The target was the H15 domain of histone H1.5 from Caenorhabditis elegans, the globular part of a linker histone. The site was a largely helical surface rich in lysine and arginine, together with an adjoining strand and loop. The binder was an antibody Fv.

Target sequence: AHPPFINMITEAVSNLKDRKGSSRVAIFKFITAKYTLGDQVNKTNAHLRSALKKGVVSKVLVQTNGIGANGRFRLAV

Starting design: VH: QVQLVQSGAEVKKPGSSVKVSCKASGYTFTTPETEWVRQAPGQGLEWMGIIDSVTGRTDYNQRFKGRVTITADESTSTAYMELSSLRSEDTAVYYCAREGPSGDDLFGLWGQGTLVTVSS VL: DIVMTQTPLSLSVTPGQPASISCRSSQSVLLGNLFNELHWYLQKPGQSPQLLIYENSNRASGVPDRFSGSGSGTDFTLKISRVEAEDVGVYYCMQILQFPYTFGQGTKLEIK

Folding the sequences together gives this model.
Amino acid sequence: AHPPFINMITEAVSNLKDRKGSSRVAIFKFITAKYTLGDQVNKTNAHLRSALKKGVVSKVLVQTNGIGANGRFRLAV
Amino acid sequence: QVQLVQSGAEVKKPGSSVKVSCKASGYTFTTPETEWVRQAPGQGLEWMGIIDSVTGRTDYNQRFKGRVTITADESTSTAYMELSSLRSEDTAVYYCAREGPSGDDLFGLWGQGTLVTVSS
Amino acid sequence: DIVMTQTPLSLSVTPGQPASISCRSSQSVLLGNLFNELHWYLQKPGQSPQLLIYENSNRASGVPDRFSGSGSGTDFTLKISRVEAEDVGVYYCMQILQFPYTFGQGTKLEIK
Repeated sequence: AHPPFINMITEAVSNLKDRKGSSRVAIFKFITAKYTLGDQVNKTNAHLRSALKKGVVSKVLVQTNGIGANGRFRLAV
Repeated sequence: QVQLVQSGAEVKKPGSSVKVSCKASGYTFTTPETEWVRQAPGQGLEWMGIIDSVTGRTDYNQRFKGRVTITADESTSTAYMELSSLRSEDTAVYYCAREGPSGDDLFGLWGQGTLVTVSS
Repeated sequence: DIVMTQTPLSLSVTPGQPASISCRSSQSVLLGNLFNELHWYLQKPGQSPQLLIYENSNRASGVPDRFSGSGSGTDFTLKISRVEAEDVGVYYCMQILQFPYTFGQGTKLEIK
């Protein structure tokens, strides 16, 4: 069991503390080190890509560079 | 009932420009990207570029050497692709594509295609 | 640019038999030693492309389980365990690792 992906993403970004924002790979590594997701890597990646994009659209996240699920992400203030 | 509806077929002369529209209906966008892909008659698919409608960022295939401009209007859920300095080899069907409403339908929503014919 | 090369370019299959399509990239599409950034599409005659497989091995909504994707890095395979008449069309792989995104040249599947 695990929290919703957006909650895990916000926790990851807060803890990684990258001034330029955190990459999807870094966020994935944080989440999988802390939580048991039970899914294959490719399925978890699909959920992560979707949640990052939705987080930017909903303004929970700011994408500091890149397009889509690429580049870097930080919390919106 | 979710769909991308593109503007109608166009016949253009060499040297002119064409602007194709792509309107989403039946759903509220949960992701920001729209991509454009073209297909010349009897040929494969060719990626033209992408826009992120939230940040306004774009990326274009350099094969088009600055002839492509992609824009979006969030208020009307419409993206546009403009191709300038048209040549006969630009005759193709032009598609827009977006991520579908399901999280497991990455780039799974395609417009019906717009035939652009460039002839003198 | 990452060049995607499909083989074969044309495939003729008896209904009920398996089919296999190869896609090779000019450089690895494996992001961070974790994610194979590759999709597969089918374009049926007269239609827009439709997503079959995303992220190498995830079937898109509504795609039968007779379709599967596998591989890693530079070598990828789409398999159809039992070809049916509705599977006719052109299959494309597409890398989504970096811009410009690129497609393979396509594999036309026919029923013999």

Binder residues are marked HC (heavy chain) or LC (light chain), and unmarked residues belong to the target. Numbering is sequential along each chain. All structures and outcomes below were computed from models of the binding interface, and none was measured.

In the starting design, HC E33 and HC E99 formed salt bridges with K53, LC E37 with R24 and R49, and LC E55 with R49. LC L31, LC L34 and LC F35 covered the patch around V25 and F28, while HC R57 hydrogen-bonded to the backbone of Q63, T64 and G66. Each trial was built on, and compared with, the best design so far, called the template.

## Trial 1

HC T58V with LC L31Q was predicted to bind worse. HC position 58 only grazed I67 with either residue. LC Q31 kept the leucine's contact with V25 and added a hydrogen bond to R24, so the contacts offered no clear explanation, although a polar amide may suit the valine less well.

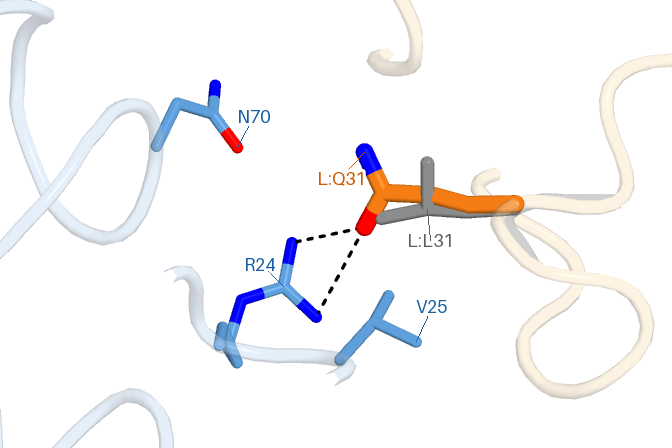
LC L31Q near R24, V25 and N70, with the old side chain gray, the new one orange and target residues blue. Throughout, dashed lines are the polar contacts of just the one model drawn; some don't hold up in repeat predictions, and the text doesn't count them.

## Trial 2

Predicted binding worsened with HC T31D and LC E55T. HC D31 turned packing against K53 into a salt bridge. LC T55 hydrogen-bonded to the N42 backbone but gave up the glutamate's hydrogen bond to N45 and salt bridge with R49, a loss that plausibly outweighed the new ion pair.

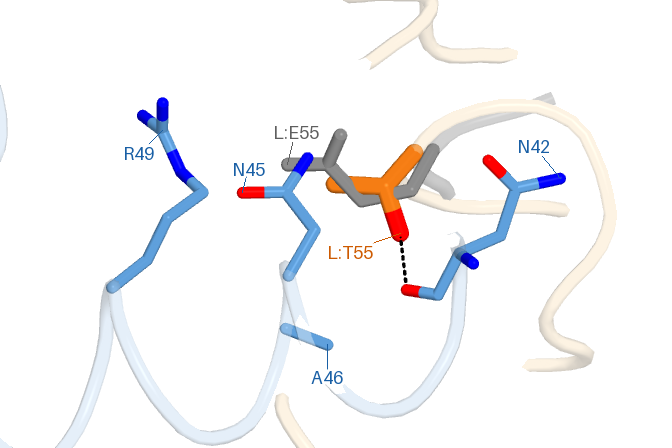
LC E55T near N42, N45, A46 and R49.

## Trial 3

The design carrying HC E33P and HC D52N was predicted to bind far worse, and could not be placed reliably on the target. HC E33 had paired with K53 and touched G68, whereas HC D52 had made only marginal contacts. Removing two acids facing a basic surface may have been responsible, as may proline's constraint on the backbone.

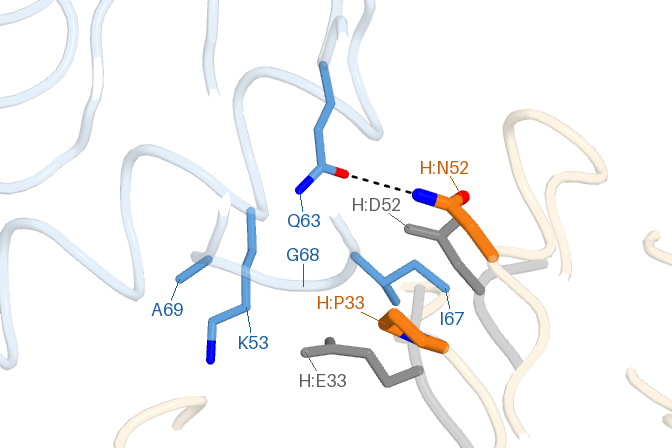
HC E33P and HC D52N near K53, Q63, I67 and G68.

## Trial 4

Together, HC R57H, LC L34F, LC E37F and LC N58T gave far worse predicted binding, with no trustworthy pose. The set removed the arginine that bonded to the target backbone and the glutamate that bridged R24 and R49. Both losses were plausible causes, but no replacement could be singled out.

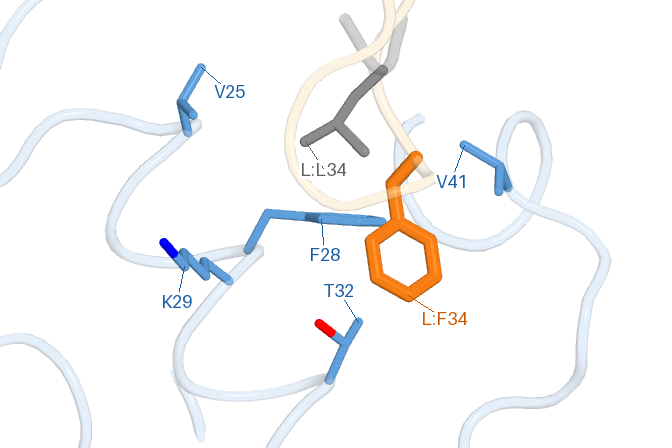
LC L34F near V25, F28, K29 and V41.

## Trial 5

With HC T30W, HC T58I, HC D59W and LC F35K, the Fv was predicted to bind far worse, and its placement was uncertain. LC F35 had nestled among R24, V25, F28, V41 and N45, where a lysine would bring positive charge beside an arginine and nonpolar side chains. The bulky tryptophans may also have interfered.

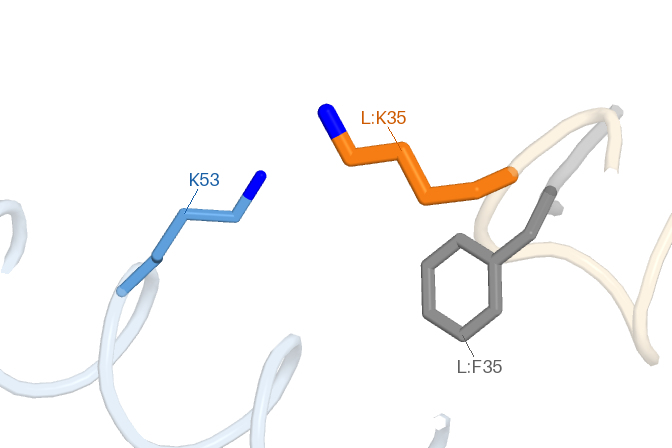
LC F35K with K53, the old binder laid onto the new pose.

## Trial 6

HC R57Q, HC G103S, LC G32T and LC F35Y made predicted binding far worse. No dependable pose emerged, so new contacts could not be assigned. Glutamine may have lacked the reach for the backbone hydrogen bonds of HC R57, and a tyrosine hydroxyl may have crowded the site of LC F35.

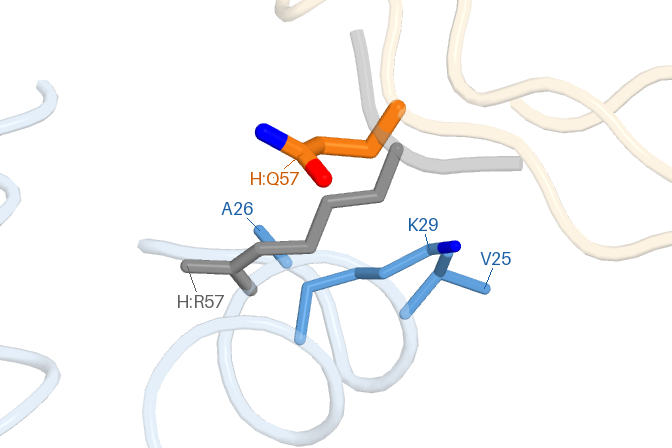
HC R57Q with V25, A26 and K29, the old binder superimposed on the new pose.

## Trial 7

HC P101F with LC N56V was predicted to bind better, and both replacements entered the template. The proline had made no lasting contact, whereas HC F101 lay against S50 and K54, and HC F29 gained contacts with K54 and V57. LC V56 merely brushed N42. An aromatic ring can cover the aliphatic stem of a lysine, which may have helped here.

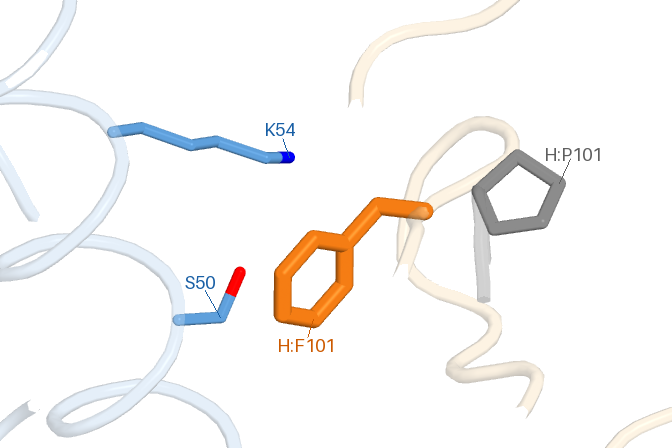
HC P101F near S50 and K54.

## Trial 8

Adding HC T55N and LC L34I gave better predicted binding, and both were carried forward. HC N55 hydrogen-bonded to Q63, which the threonine had scarcely reached. LC I34 kept the leucine's contacts with F28 and K29, and neighbouring LC F35 now also met L48. Either the new bond or a subtly improved fit could have contributed.

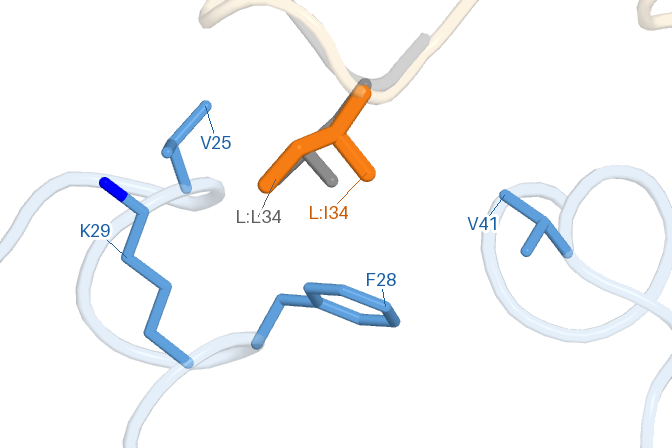
LC L34I near V25, F28, K29 and V41.

## Trial 9

HC F101W and LC I96Q left predicted binding essentially unchanged, and the template was kept. The tryptophan hydrogen-bonded to S50 and spread over K53, K54 and V57, while LC Q96 turned a faint contact with R49 into a hydrogen bond. Lost packing by HC F29 and HC V54 may have offset these additions.

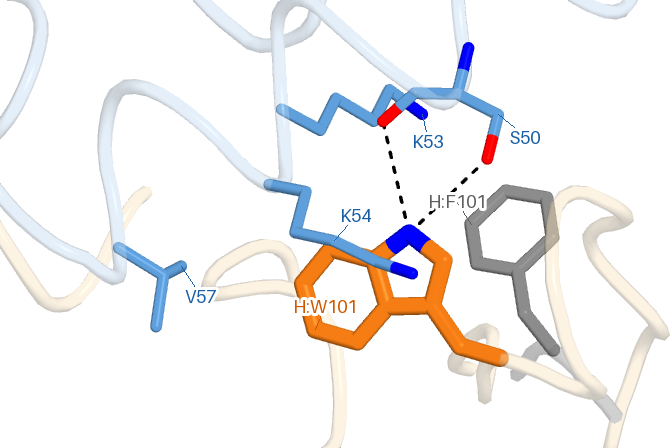
HC F101W near S50, K53, K54 and V57.

## Trial 10

The variant with HC T31S and HC G108E was predicted to bind about as well as the template and was not retained. Lacking threonine's methyl group, HC S31 only skimmed K53, suggesting that this packing mattered little. HC position 108 had no consistent target contact before or after.

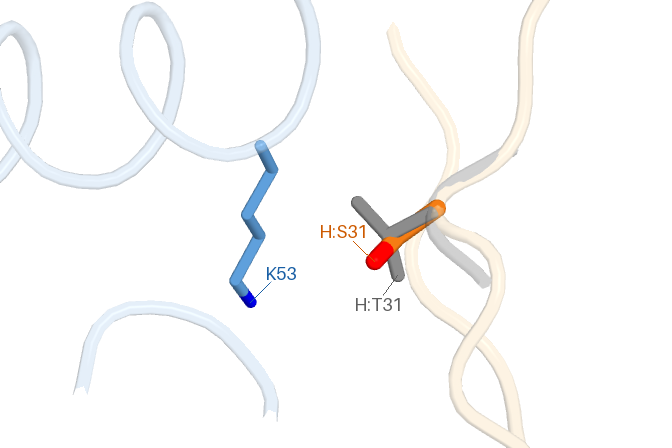
HC T31S near K53.

## Trial 11

Far worse binding was predicted for HC R57Y with LC E37N, and the pose was unreliable. Tyrosine probably could not reproduce the arginine's hydrogen bonds to Q63, T64 and G66, and neutral asparagine could not form salt bridges with R24 and R49. As in trial 4, these positions changed together, leaving their separate contributions unresolved.

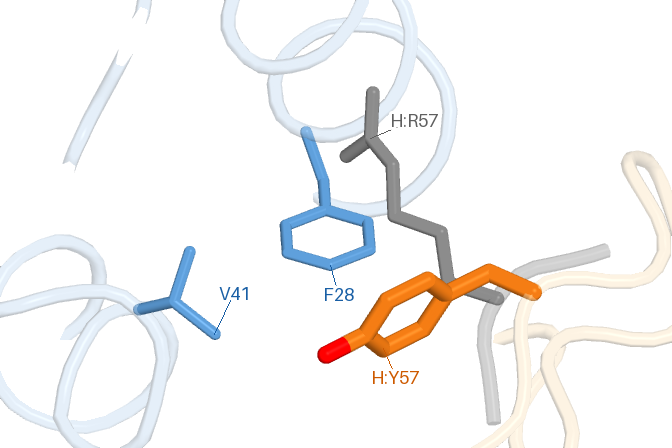
HC R57Y with F28 and V41, the old binder overlaid on the new pose.

## Trial 12

HC G108M with the reversion LC V56N made no appreciable difference to predicted binding, so the template stood. HC M108 did not engage the target, and either residue at LC position 56 only grazed N42. Since the valine appeared dispensable, HC P101F was the likelier source of the gain in trial 7.

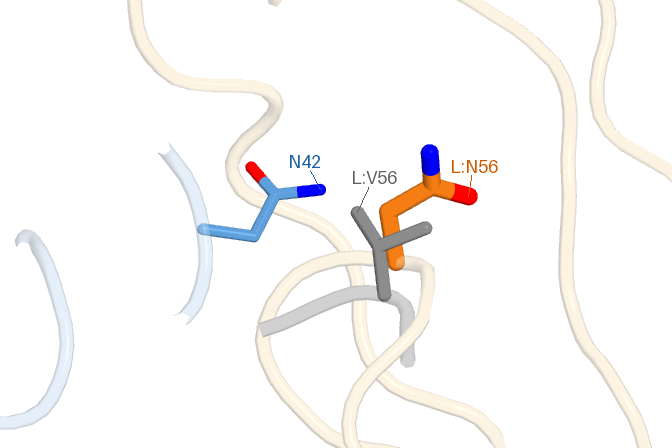
LC V56N near N42.

## Trial 13

Predicted binding stayed about level with HC T31E and HC P32I, and neither was kept. HC E31 lost the threonine's contact with K53 and formed no salt bridge despite its charge. HC I32 rested on K53 rather than V57, which HC V54 and HC F101 now covered, so the packing seemed to have been redistributed.

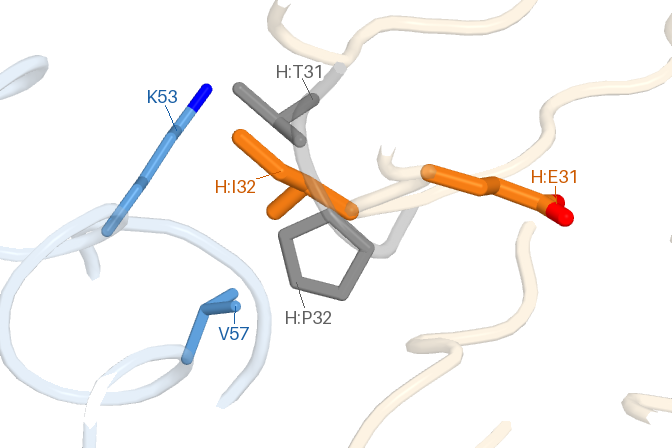
HC P32I and HC T31E near K53 and V57.

## Trial 14

Combining HC F29S with the reversion HC N55T gave similar predicted binding, leaving the template in place. The serine abandoned the phenylalanine's packing against K54 and V57, and the threonine lost the hydrogen bond to Q63. Neither interaction appeared essential, although new contacts, including HC F101 with K53, may have compensated.

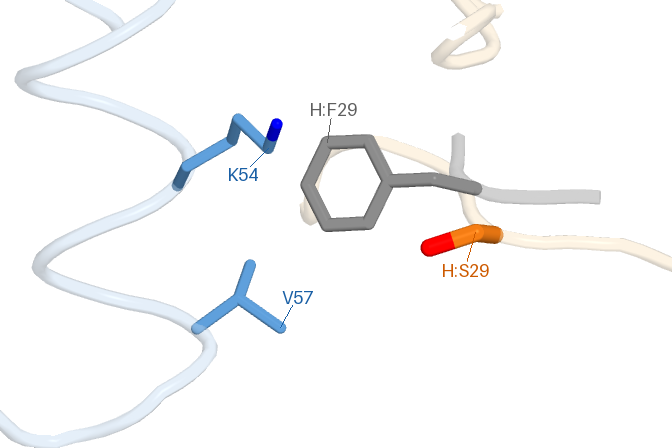
HC F29S near K54 and V57.

## Trial 15

Paired with LC G32D, HC F29S was again predicted to bind much like the template and was not adopted. HC S29 lost contact with K54 and V57, while HC F101 extended onto K53 and V57, perhaps making up for it. LC D32 lay against V25, which the glycine had hardly touched, without evident net benefit.

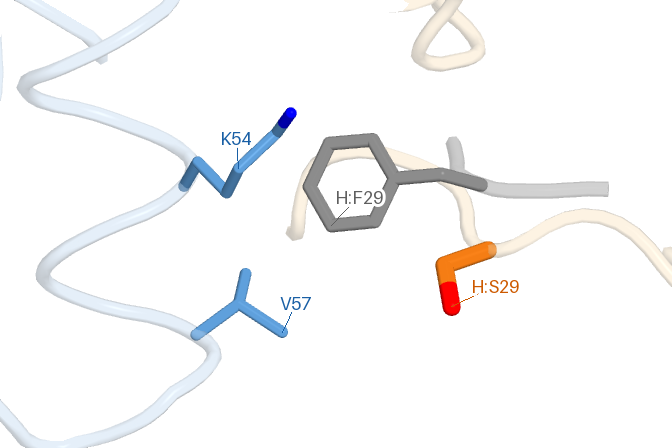
HC F29S beside K54 and V57.

## Trial 16

HC D52S and HC N55T had little effect on predicted binding and were set aside. The serine loosened the aspartate's contact with I67, and the hydrogen bond to Q63 disappeared again. These contacts may have been minor, or balanced by a new salt bridge between HC D104 and K54.

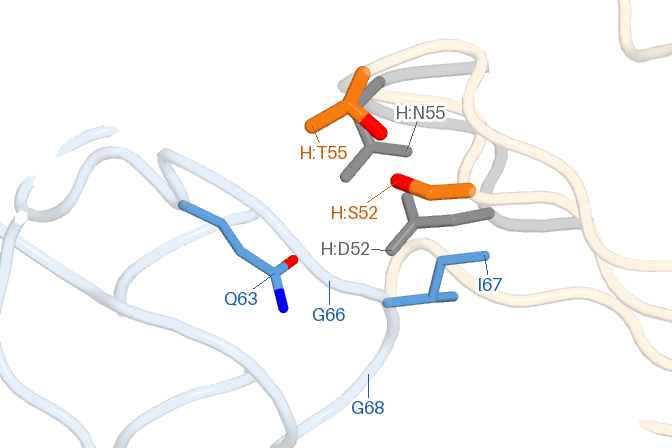
HC D52S and HC N55T near Q63, G66, I67 and G68.

## Trial 17

The combination of HC S53T, HC G100L, HC F107T and HC G108E was predicted to bind slightly better and became the template. None of these positions contacted the target steadily before or after. However, HC D105 gained a salt bridge with K43, and HC F101 exchanged S50 for K53 and V57, suggesting an indirect effect through the shape of CDR-H3.

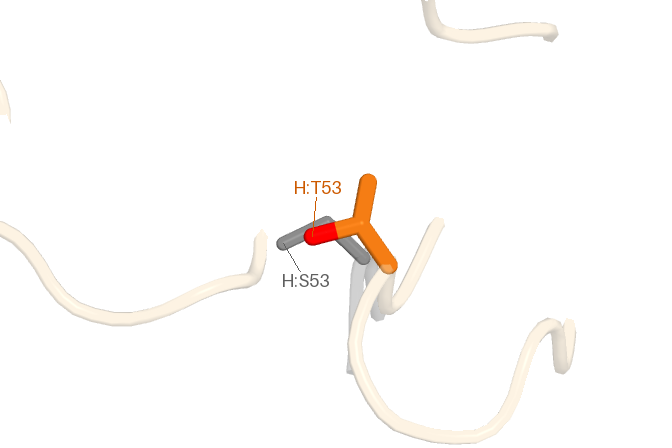
HC S53T, with no target residue close enough to be drawn.

## Trial 18

HC D52N, HC N55T, HC L106H and LC I96V led to worse predicted binding. Contacts with I67 and Q63 faded, HC H106 lost the leucine's packing against S50, and LC V96 no longer reached R49. The salt bridges from HC E33 to K53 and HC D105 to K43 also vanished, which may have contributed to the decline.

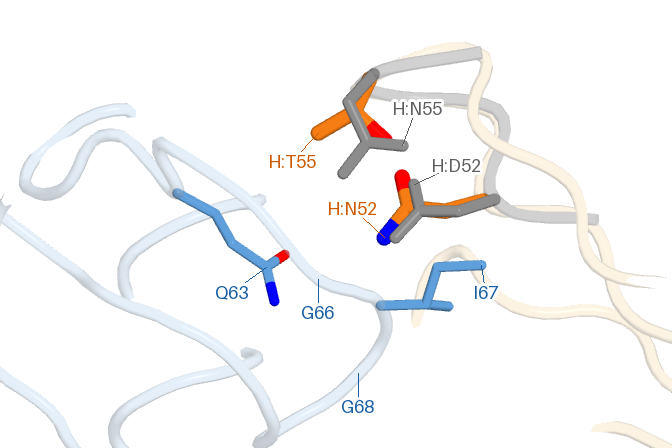
HC D52N and HC N55T near Q63, G66, I67 and G68.

## Trial 19

After LC L31D and LC I34E, the Fv was predicted to bind far worse, with no credible placement. The original side chains had covered V25, F28 and K29. Burying carboxylates against this largely nonpolar patch was probably costly, despite the target's positive charge.

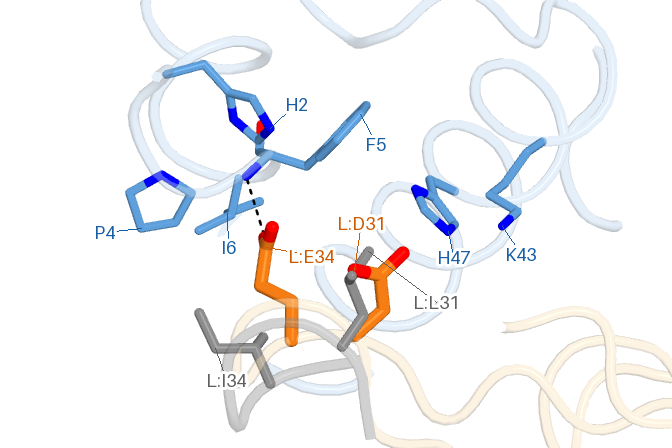
LC I34E and LC L31D with H2, F5, K43 and H47, the old binder laid onto the new pose.

## Final design

The best design came from trial 17 and was predicted to bind far better than the start, with a confidently modelled interface. It carried HC S53T, HC T55N, HC G100L, HC P101F, HC F107T, HC G108E, LC L34I and LC N56V.

Final sequence: VH: QVQLVQSGAEVKKPGSSVKVSCKASGYTFTTPETEWVRQAPGQGLEWMGIIDTVNGRTDYNQRFKGRVTITADESTSTAYMELSSLRSEDTAVYYCARELFSGDDLTELWGQGTLVTVSS VL: DIVMTQTPLSLSVTPGQPASISCRSSQSVLLGNIFNELHWYLQKPGQSPQLLIYEVSNRASGVPDRFSGSGSGTDFTLKISRVEAEDVGVYYCMQILQFPYTFGQGTKLEIK

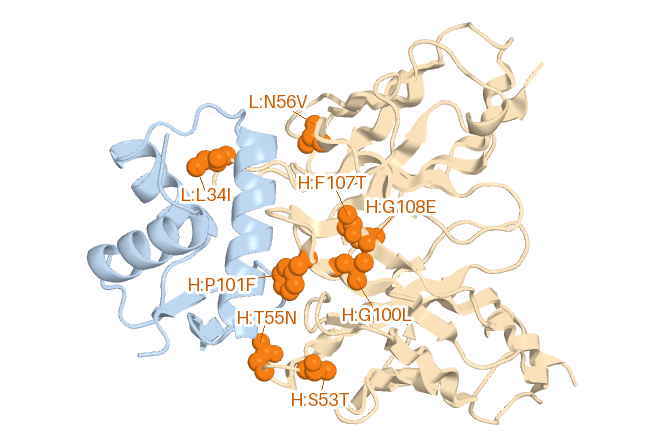
The final complex, with the target pale blue, the binder pale orange and side chains that differ from the start as orange spheres.

The predictions favoured acidic side chains aimed at particular basic residues: HC E33 and HC E99 at K53, LC E37 at R24 and R49, LC E55 at R49, and HC D105 at K43. They favoured hydrophobic residues at LC L31, LC I34 and LC F35 over the V25 and F28 patch, and an aromatic ring at HC position 101 beside K54. Along the strand and loop, the favoured designs kept HC R57 bonded to the target backbone, with HC I50 and LC F99 against I67.

HC positions 29, 31, 55 and 108 and LC position 56 tolerated some variation, and extra hydrogen bonds did not reliably improve predicted binding. The changes to avoid, inferred from replacements made in combination, were adding charge at LC positions 31, 34 or 35, removing HC R57, and losing the carboxylates of HC E33, LC E37 or LC E55.